Engineering an antibody Fv against the ribonuclease VapC

The target was the bacterial ribonuclease VapC: MRRIFLDTSYLQALADERDDLHDRAVAVSESNGFYGGVTTEMVLTELLNALSNRGEYLWQVAIEIVEALRDDPNIEIIPQTTDQFENAIKFYQQRLDKGYSLTDCASMLVMKEQGLWEIMTYDRHFTQEGFNALLRDN

The starting antibody variable domains were: VH: QVQLQQSGPELVKPGASVKISCKASGYISPPNYINWVKQRPGQGLEWIGRINPEEGIINYSEKFKGKATLTADKSSSTAYMHLSSLTSVDSAVYFCARGIDLLGQPKIFDYWGQGTSVTVSS VL: DILLTQSPAILSVSPGERVSLSCRASQSVNKYLHWYQQRTNGSPRPLIKYASKLVSGIPSRFSGSGSGTDFTLNINSVESEDIADYFCQQVFSDLLTFGAGTKLELK

The predicted pose of the binder on its target:
């Protein structure tokens, strides 16, 4: 089964119909057929934080998305570990001139470890590291 | 919470058509699909199809292609099902239902309308 | 189409009994199987998602198990309010299907 990494920008776009990427996120999801997903607790933390102060509606939607991802047997949520955090910081330091977030760095390392090259994101940082960012047109 | 309110009962003659509405209210988590389900008396549930009112994406069960047509009005948060060329086998209760369809994959139907009874009598 | 076969079709019980309802799929649906309850003249409501996960607000006497083709809904001590029809649903394929249901009734 094809497995795709799910990034914060994708999950935010799904949650908020007013997000500039909402229609694209839905369309790309529909066009990829049935697939498995991989994400991390750090991504889910980022999502919940991003939507925590944008009103009660988006607060509730963010919780519902997290619970739906946790419920889905085809979605793997990689737990946060000290080793992952420390390795992400090392990668973050090695890319100071790129402006990557720690979450981006952690996600890229998980993707490499799992052999994943496709990610639901618009973030060009992933294309800069050789990943296929599925929310971007080439 | 989400509430789905359906239009009232229909009593019609064979060969007629009906249009059933399903109005959504409350917090609606995107992406959002409205599913339609048929239940004949004393029988189980049959999935008819679904529509994403926002994106206009429609999927039909093969059995109901040509019988059912799904439409939606995004501005009123209302989905519609048109049933054509009605016969006695179309007499049933019709439900709308929705859920969070994350990742473009069908999910549990977490909220259901109250049902619309359609009776086709000669 | 993935066929879901529920058994028994009708189950007569007394309050306090433990019951098990079966749903069998014609091919593997992994854990993409849901259970719904429908009381007389009511709309279906979700009970169990993804074979075994209890829906919020559903009493803990309900549980589900299984994966692949064989699934079970359990009620560990039936109450009078549990008298209803029970349906399984698979969402593994784009062509969603339901079982024919099991009617739970009082002796």

The site combined a hydrophobic patch (target Leu6, Tyr10, Leu14, Ile65, Leu69 and Ile75) with exposed Phe34, scattered glutamates and an acidic stretch from Asp71 to Asn74. The third heavy-chain loop covered the patch, while the light chain lay against the acidic stretch. All structures and binding effects here came from computation, not measurement. Antibody residues are numbered sequentially along each chain, and the contact partners named are always target residues. Each step modified the template, the best design up to that point.

1. The first step put asparagine in place of heavy-chain Leu103, which lay against target Leu6, Tyr10 and Ile75. Lysine replaced light-chain Tyr32, a hydrogen-bond partner of Asp72 and Asn74, and aspartate replaced light-chain Phe92, which rested on Phe34. Following these replacements, predicted binding was greatly reduced. No reliable complex emerged, perhaps because so much nonpolar surface had disappeared at once.

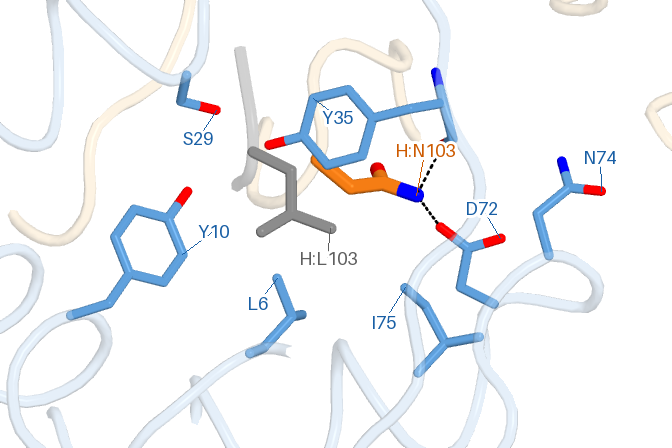
Asparagine in place of heavy-chain Leu103 near target Leu6, Tyr10 and Ile75, with the old side chain gray, the new one orange and target residues blue. Only one of the repeated predictions is pictured each time, with dashes for its possible hydrogen bonds; some don't hold up in repeat predictions, and the text doesn't count them.

2. Serine replaced heavy-chain Pro30, which contacted target Ala15 and Glu17, and valine replaced heavy-chain Ile57, which contacted Glu30. The modeled complex suggested looser binding than the template's. Ser30 hydrogen-bonded to His22, but Val57 only grazed Glu30; the polar gain apparently did not repay the lost packing.

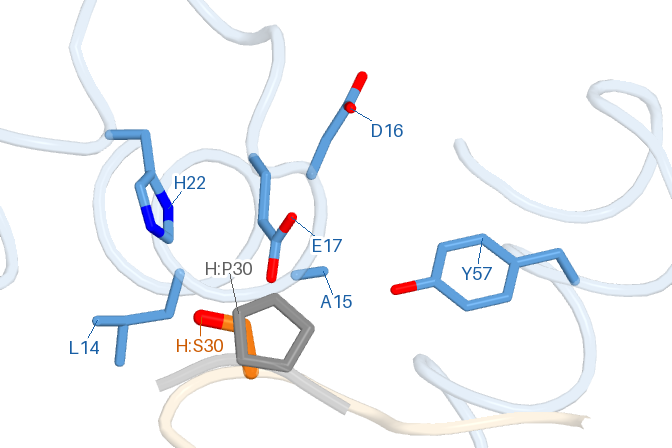
Serine in place of heavy-chain Pro30, with target Ala15, Glu17 and His22.

3. Valine replaced heavy-chain Glu54, which sat close to target Glu17, and arginine replaced heavy-chain Gln105, which touched Phe34 and hydrogen-bonded to the Tyr35 backbone. Given these changes, the variant was expected to surpass the template, and it became the new one. Val54 met Glu17 without a repelling charge, while Arg105 kept the backbone bond and added a salt bridge to Asp72. Both plausibly suited the acidic surface, although their contributions were not separated.

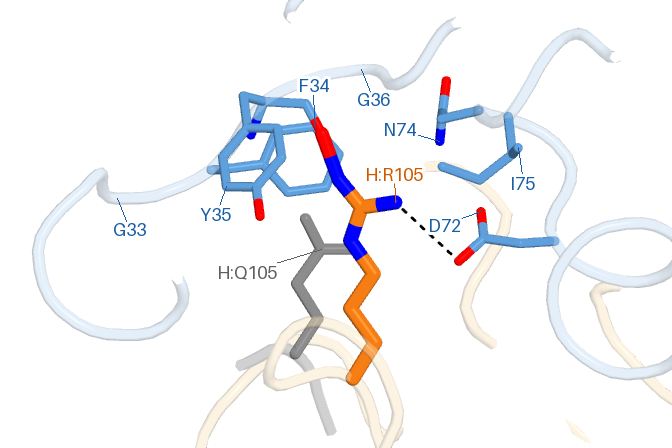
Arginine in place of heavy-chain Gln105, with target Phe34, Tyr35 and Asp72.

4. In the heavy chain, aspartate replaced Glu55 (contacting target His22 and Val26), asparagine replaced Leu103 (here against Leu69), and methionine replaced Lys107 (grazing Ala68). These replacements were expected to lower affinity. Met107 settled against Ala68, Asp55 largely withdrew, and Asn103 hydrogen-bonded to Tyr10 and Tyr35. An amide was probably a poor substitute for leucine in hydrophobic surroundings.

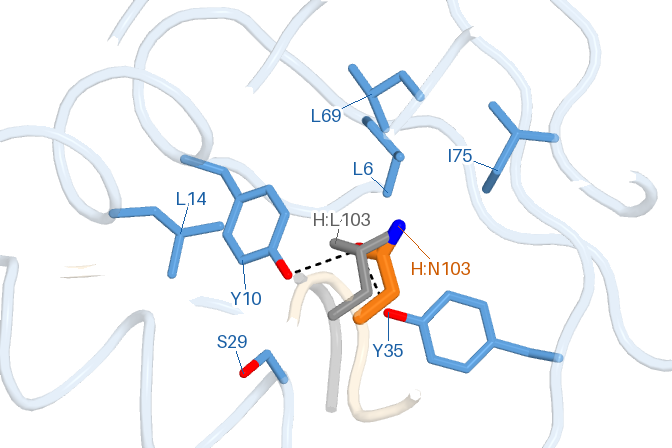
Asparagine in place of heavy-chain Leu103, with target Tyr10, Tyr35 and Leu69.

5. Isoleucine replaced heavy-chain Leu102, which contacted target Ile65; arginine replaced heavy-chain Leu103, beside Leu69; and valine replaced light-chain Asn30, which hydrogen-bonded to Asn74. With these in place, the target was predicted to be engaged far worse. Ile102 kept its packing, but Val30 lost the hydrogen bond. Arg103 took over the Tyr35 backbone and Asp72 from heavy-chain Arg105, suggesting that the added charge merely competed for occupied partners.

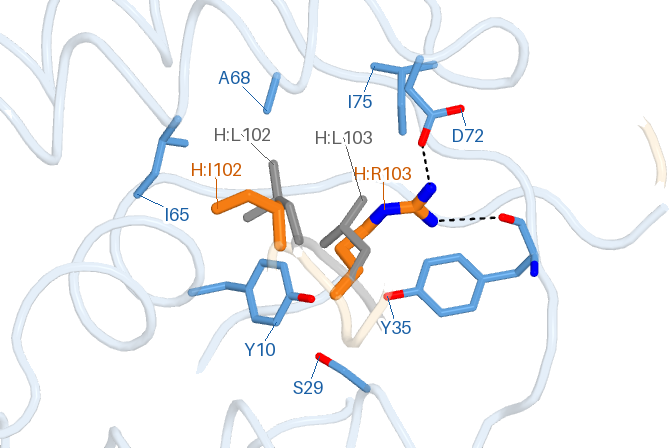
Isoleucine and arginine in place of heavy-chain Leu102 and Leu103, with target Tyr35, Ile65 and Asp72.

6. Leucine replaced heavy-chain Ile28, which touched target Tyr57; methionine replaced heavy-chain Lys107, just within reach of Ala68; and threonine replaced light-chain Ser52, which had no regular partner. Under these changes, computed affinity held about steady, and the template was retained. Leu28 brushed Tyr57 and Val61, while the others made no lasting contact, as might be expected at the rim of an interface.

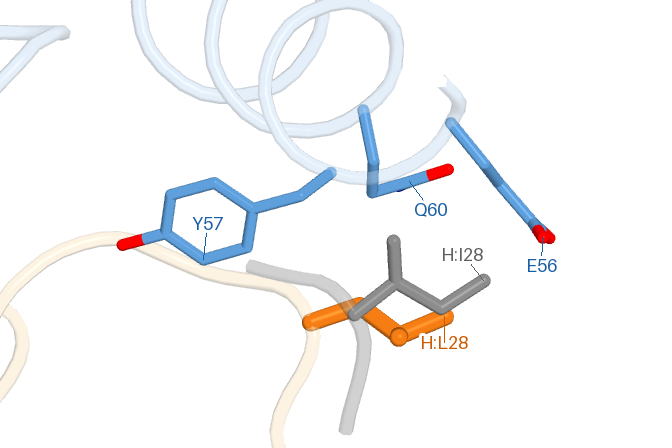
Leucine in place of heavy-chain Ile28, near target Tyr57 and Gln60.

7. Arginine replaced heavy-chain Ser29, a hydrogen-bond partner of target Glu64. Histidine replaced light-chain Tyr32, which spanned Phe34 and Asp72 to Asn74, and tryptophan replaced light-chain Tyr50, which covered Asp71 to Pro73. Following these replacements, predicted binding fell sharply. Arg29 formed a salt bridge with Glu64, Trp50 preserved the packing and bonded to the Asp71 backbone, and His32 lost Asp72 and Pro73. These contacts did not readily explain so large a decline.

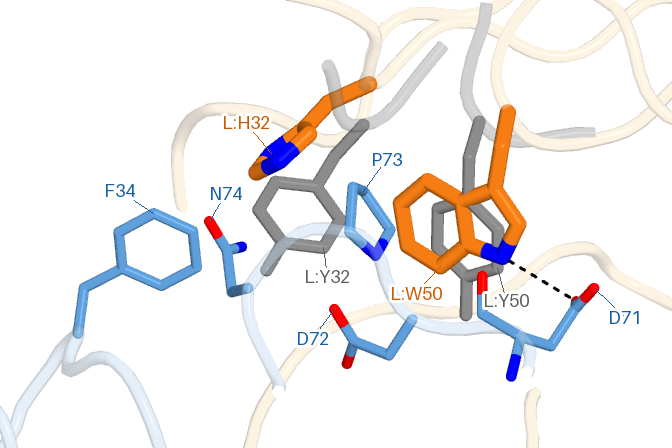
Histidine and tryptophan in place of light-chain Tyr32 and Tyr50, with target Phe34 and Asp71 to Asn74.

8. Serine replaced heavy-chain Ile28, against target Tyr57; methionine replaced heavy-chain Ile57, at the edge of Glu30; and leucine replaced light-chain Tyr50, over Asp71 to Pro73. The model suggested that this combination loosened binding. Ser28 made a backbone hydrogen bond to Tyr57 and Met57 reached Glu30, but Leu50 retained only Asp71. Leucine may have been too small to cover the stretch as the flat ring had.

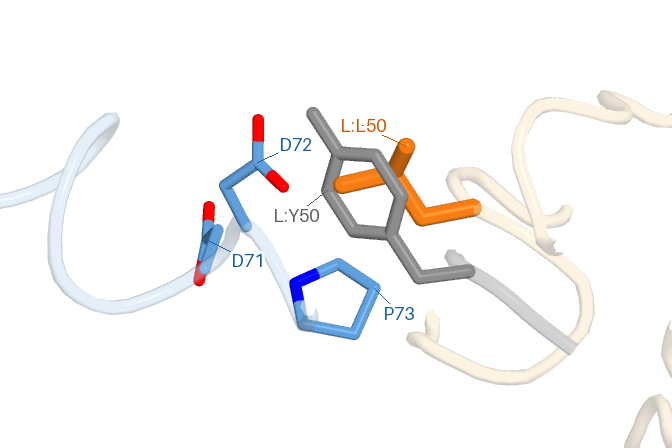
Leucine in place of light-chain Tyr50, with target Asp71, Asp72 and Pro73.

9. In the heavy chain, isoleucine replaced Pro31 (grazing target Tyr57), aspartate replaced Glu55 (contacting His22 and Val26), and methionine replaced Lys107 (grazing Ala68). Given these changes, the variant was expected to outperform the template and was carried forward. Ile31 lay against Glu64, Asp55 packed and hydrogen-bonded with His22, and Met107 rested on Ala68. Since the latter two had also appeared in step 4, Ile31 was a plausible contributor, but that step's Asn103 clouded the comparison.

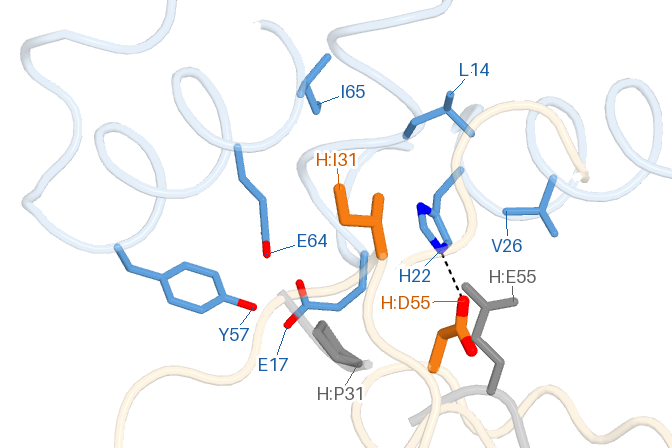
Isoleucine and aspartate in place of heavy-chain Pro31 and Glu55, with target His22, Tyr57 and Glu64.

10. Leucine replaced heavy-chain Ile28, now scarcely touching target Tyr57, while threonine and proline replaced light-chain Val91 and Leu95, neither of which had a regular partner. These replacements were expected to raise affinity, and the variant became the template. None gained a contact, although heavy-chain Ile31 now reached Ile65. Any benefit was presumably indirect, perhaps through loop shape.

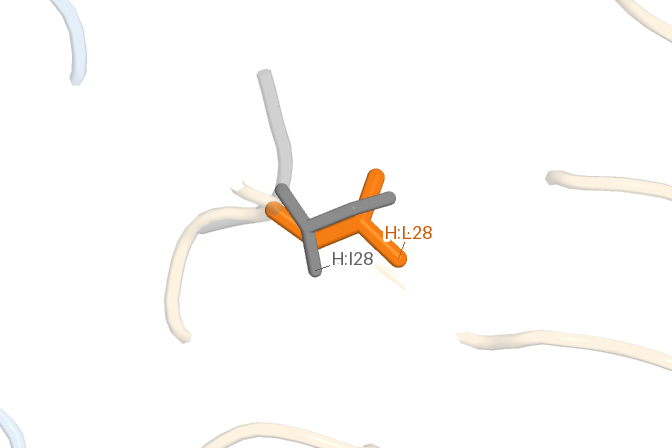
Leucine in place of heavy-chain Ile28, with no target residue close enough to be drawn.

11. In the heavy chain, isoleucine replaced Leu28 (grazing target Tyr57), glycine replaced Leu103 (against Leu6, Tyr10 and Ile75), and glutamine replaced Arg105 (engaging Phe34, Tyr35 and Asp72). With these in place, the target was engaged worse in the model. Ile28 changed little, Gly103 offered only a backbone hydrogen bond to Ser29 of the target, and Gln105 just brushed Phe34. The vacated patch and broken salt bridge were the likely costs.

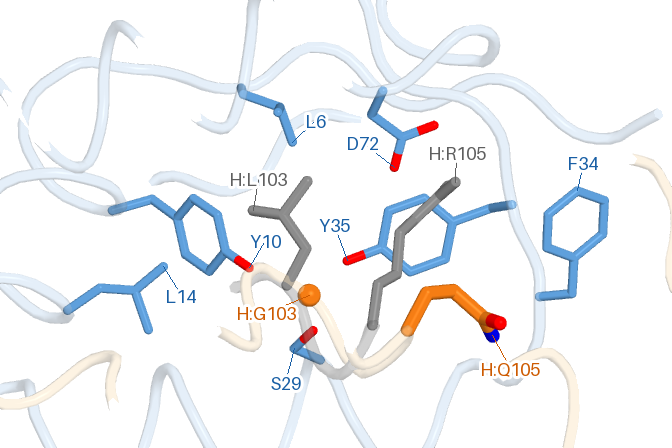
Glycine and glutamine in place of heavy-chain Leu103 and Arg105, with target Leu6, Tyr10, Phe34 and Asp72.

12. Arginine replaced heavy-chain Asn59, which skirted target Glu30, and glycine replaced light-chain Lys31, which leaned on Pro73. Under these changes, predicted affinity stayed about level, and the template stood. Arg59 formed a salt bridge with Glu30, while Gly31 nearly lost Pro73. The effects may have canceled, or both may have been minor.

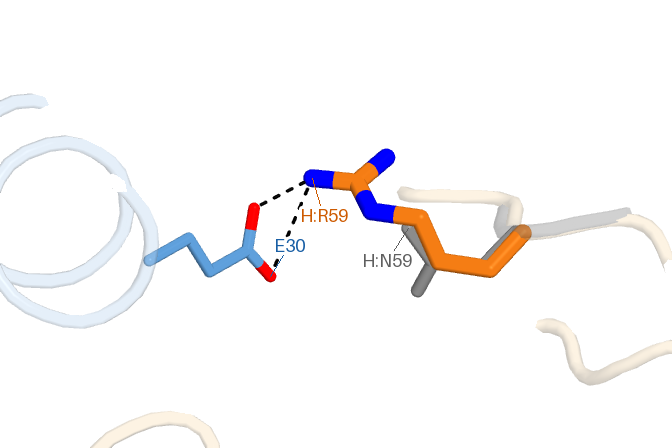
Arginine in place of heavy-chain Asn59, with target Glu30.

13. Lysine replaced heavy-chain Gly104, which grazed target Ser29. Valine replaced light-chain Asn30, hydrogen-bonded to Asn74, and phenylalanine replaced light-chain Tyr32, which lay on Phe34 and bonded to Asp72 and Asn74. Following these replacements, computed binding was reduced. Lys104 lay against target Ser29 and Glu30, but Phe32 kept only Phe34 and Val30 made slight contact. Removing both light-chain polar groups together may have left Asn74 poorly satisfied.

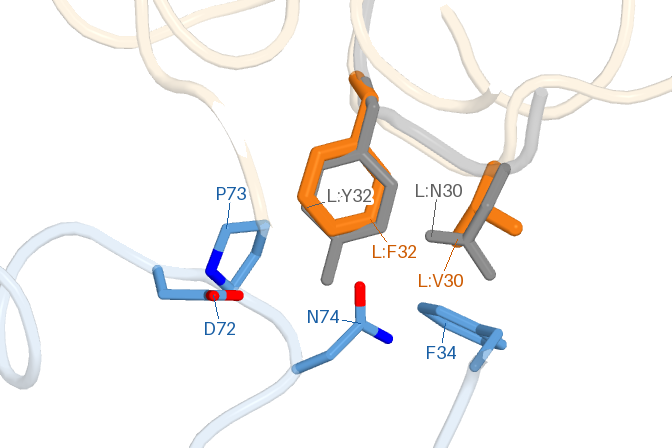
Valine and phenylalanine in place of light-chain Asn30 and Tyr32, with target Phe34, Asp72 and Asn74.

14. In the heavy chain, isoleucine replaced Leu28 (grazing target Tyr57), proline replaced Ile31 (against Glu64 and Ile65), and lysine replaced Val54 (against Glu17). The modeled complex suggested weaker binding. Ile28 remained peripheral, and Pro31 had no lasting partner. Lys54 touched Glu17 and Tyr57 without forming a salt bridge, while heavy-chain Lys74 lost its bridge to Glu17. Either loss could have contributed.

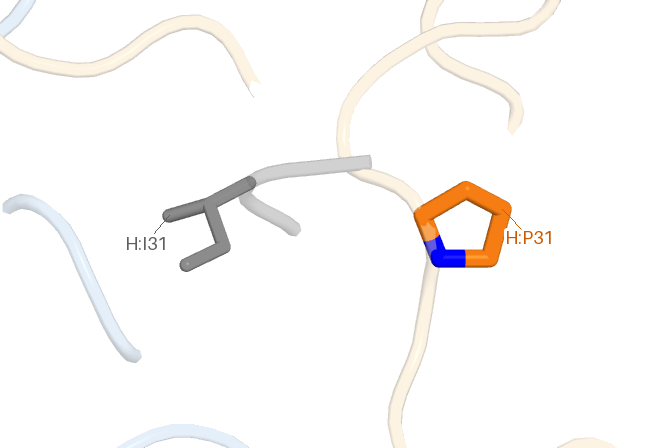
Proline in place of heavy-chain Ile31, with the old binder overlaid on the new pose and no target residue close enough to be drawn.

15. Valine replaced heavy-chain Asn32, hydrogen-bonded to target Glu64; asparagine replaced heavy-chain Gly104, near target Ser29; and histidine replaced light-chain Tyr32, which engaged Phe34, Asp72 and Asn74. Given these changes, the variant was expected roughly to equal the template, which was kept. Val32 only brushed Glu64 and His32 retained only Phe34, while Asn104 met target Ser29 and Glu30. Either that packing compensated or the lost hydrogen bonds mattered little.

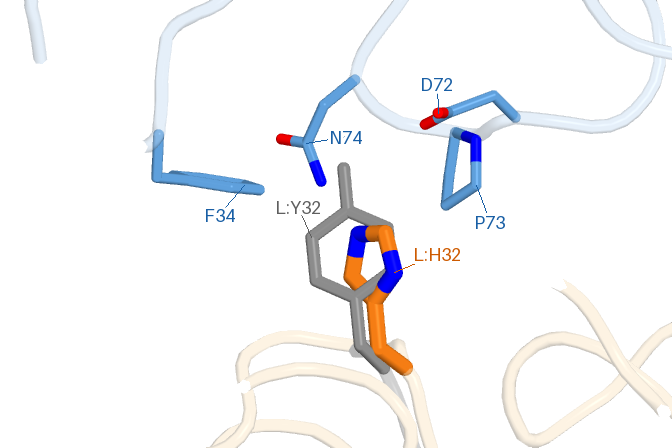
Histidine in place of light-chain Tyr32, with target Phe34, Asp72 and Asn74.

16. Phenylalanine replaced heavy-chain Leu103, against target Leu6, Tyr10 and Ile75. Serine replaced light-chain Asn30, bonded to Asn74, and histidine replaced light-chain Tyr50, over Asp71 to Pro73. These replacements were expected to lower affinity. Phe103 additionally reached Leu14 and Leu69, Ser30 kept the hydrogen bond, and His50 bonded to the Asp71 backbone but lost Asp72. The contacts gave no clear explanation, though the larger ring may have crowded the patch.

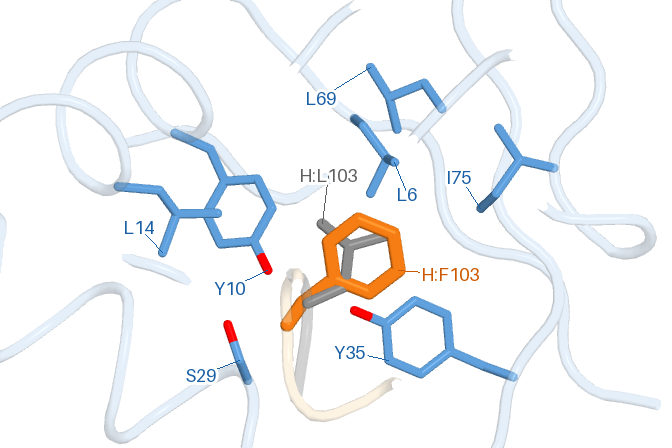
Phenylalanine in place of heavy-chain Leu103, with target Leu6, Tyr10, Leu14, Leu69 and Ile75.

The best design was that of step 10, predicted to bind far better than the start through a confidently modeled interface. It had acquired heavy-chain Leu28, Ile31, Val54, Asp55, Arg105 and Met107, and light-chain Thr91 and Pro95.

Its sequence was: VH: QVQLQQSGPELVKPGASVKISCKASGYLSPINYINWVKQRPGQGLEWIGRINPVDGIINYSEKFKGKATLTADKSSSTAYMHLSSLTSVDSAVYFCARGIDLLGRPMIFDYWGQGTSVTVSS VL: DILLTQSPAILSVSPGERVSLSCRASQSVNKYLHWYQQRTNGSPRPLIKYASKLVSGIPSRFSGSGSGTDFTLNINSVESEDIADYFCQQTFSDPLTFGAGTKLELK

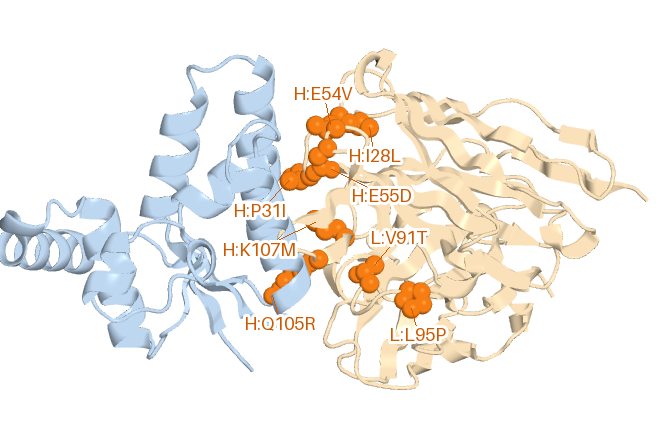
The final complex, with the target pale blue, the binder pale orange and side chains differing from the start as orange spheres.

The predictions favored an aliphatic center, with heavy-chain Leu102 and Leu103 covering the hydrophobic patch and heavy-chain Ile31 and Met107 lying along the helix bearing target Glu64, Ile65 and Ala68. Around it they favored heavy-chain Arg105 paired with Asp72, neutral heavy-chain Val54 beside Glu17, and heavy-chain Asp55 against His22. On the light chain, they favored Tyr50 over Asp71 to Pro73, an aromatic ring at position 32 against Phe34, and a hydrogen-bonding residue at position 30 facing Asn74.

Every variant that altered heavy-chain Leu103 or light-chain Tyr50 was predicted to bind worse, although other replacements always accompanied them. The predictions therefore argued against polar, tiny or bulkier side chains in the patch, and against adding positive charge merely because the target was acidic: a new salt bridge did not by itself ensure a better design.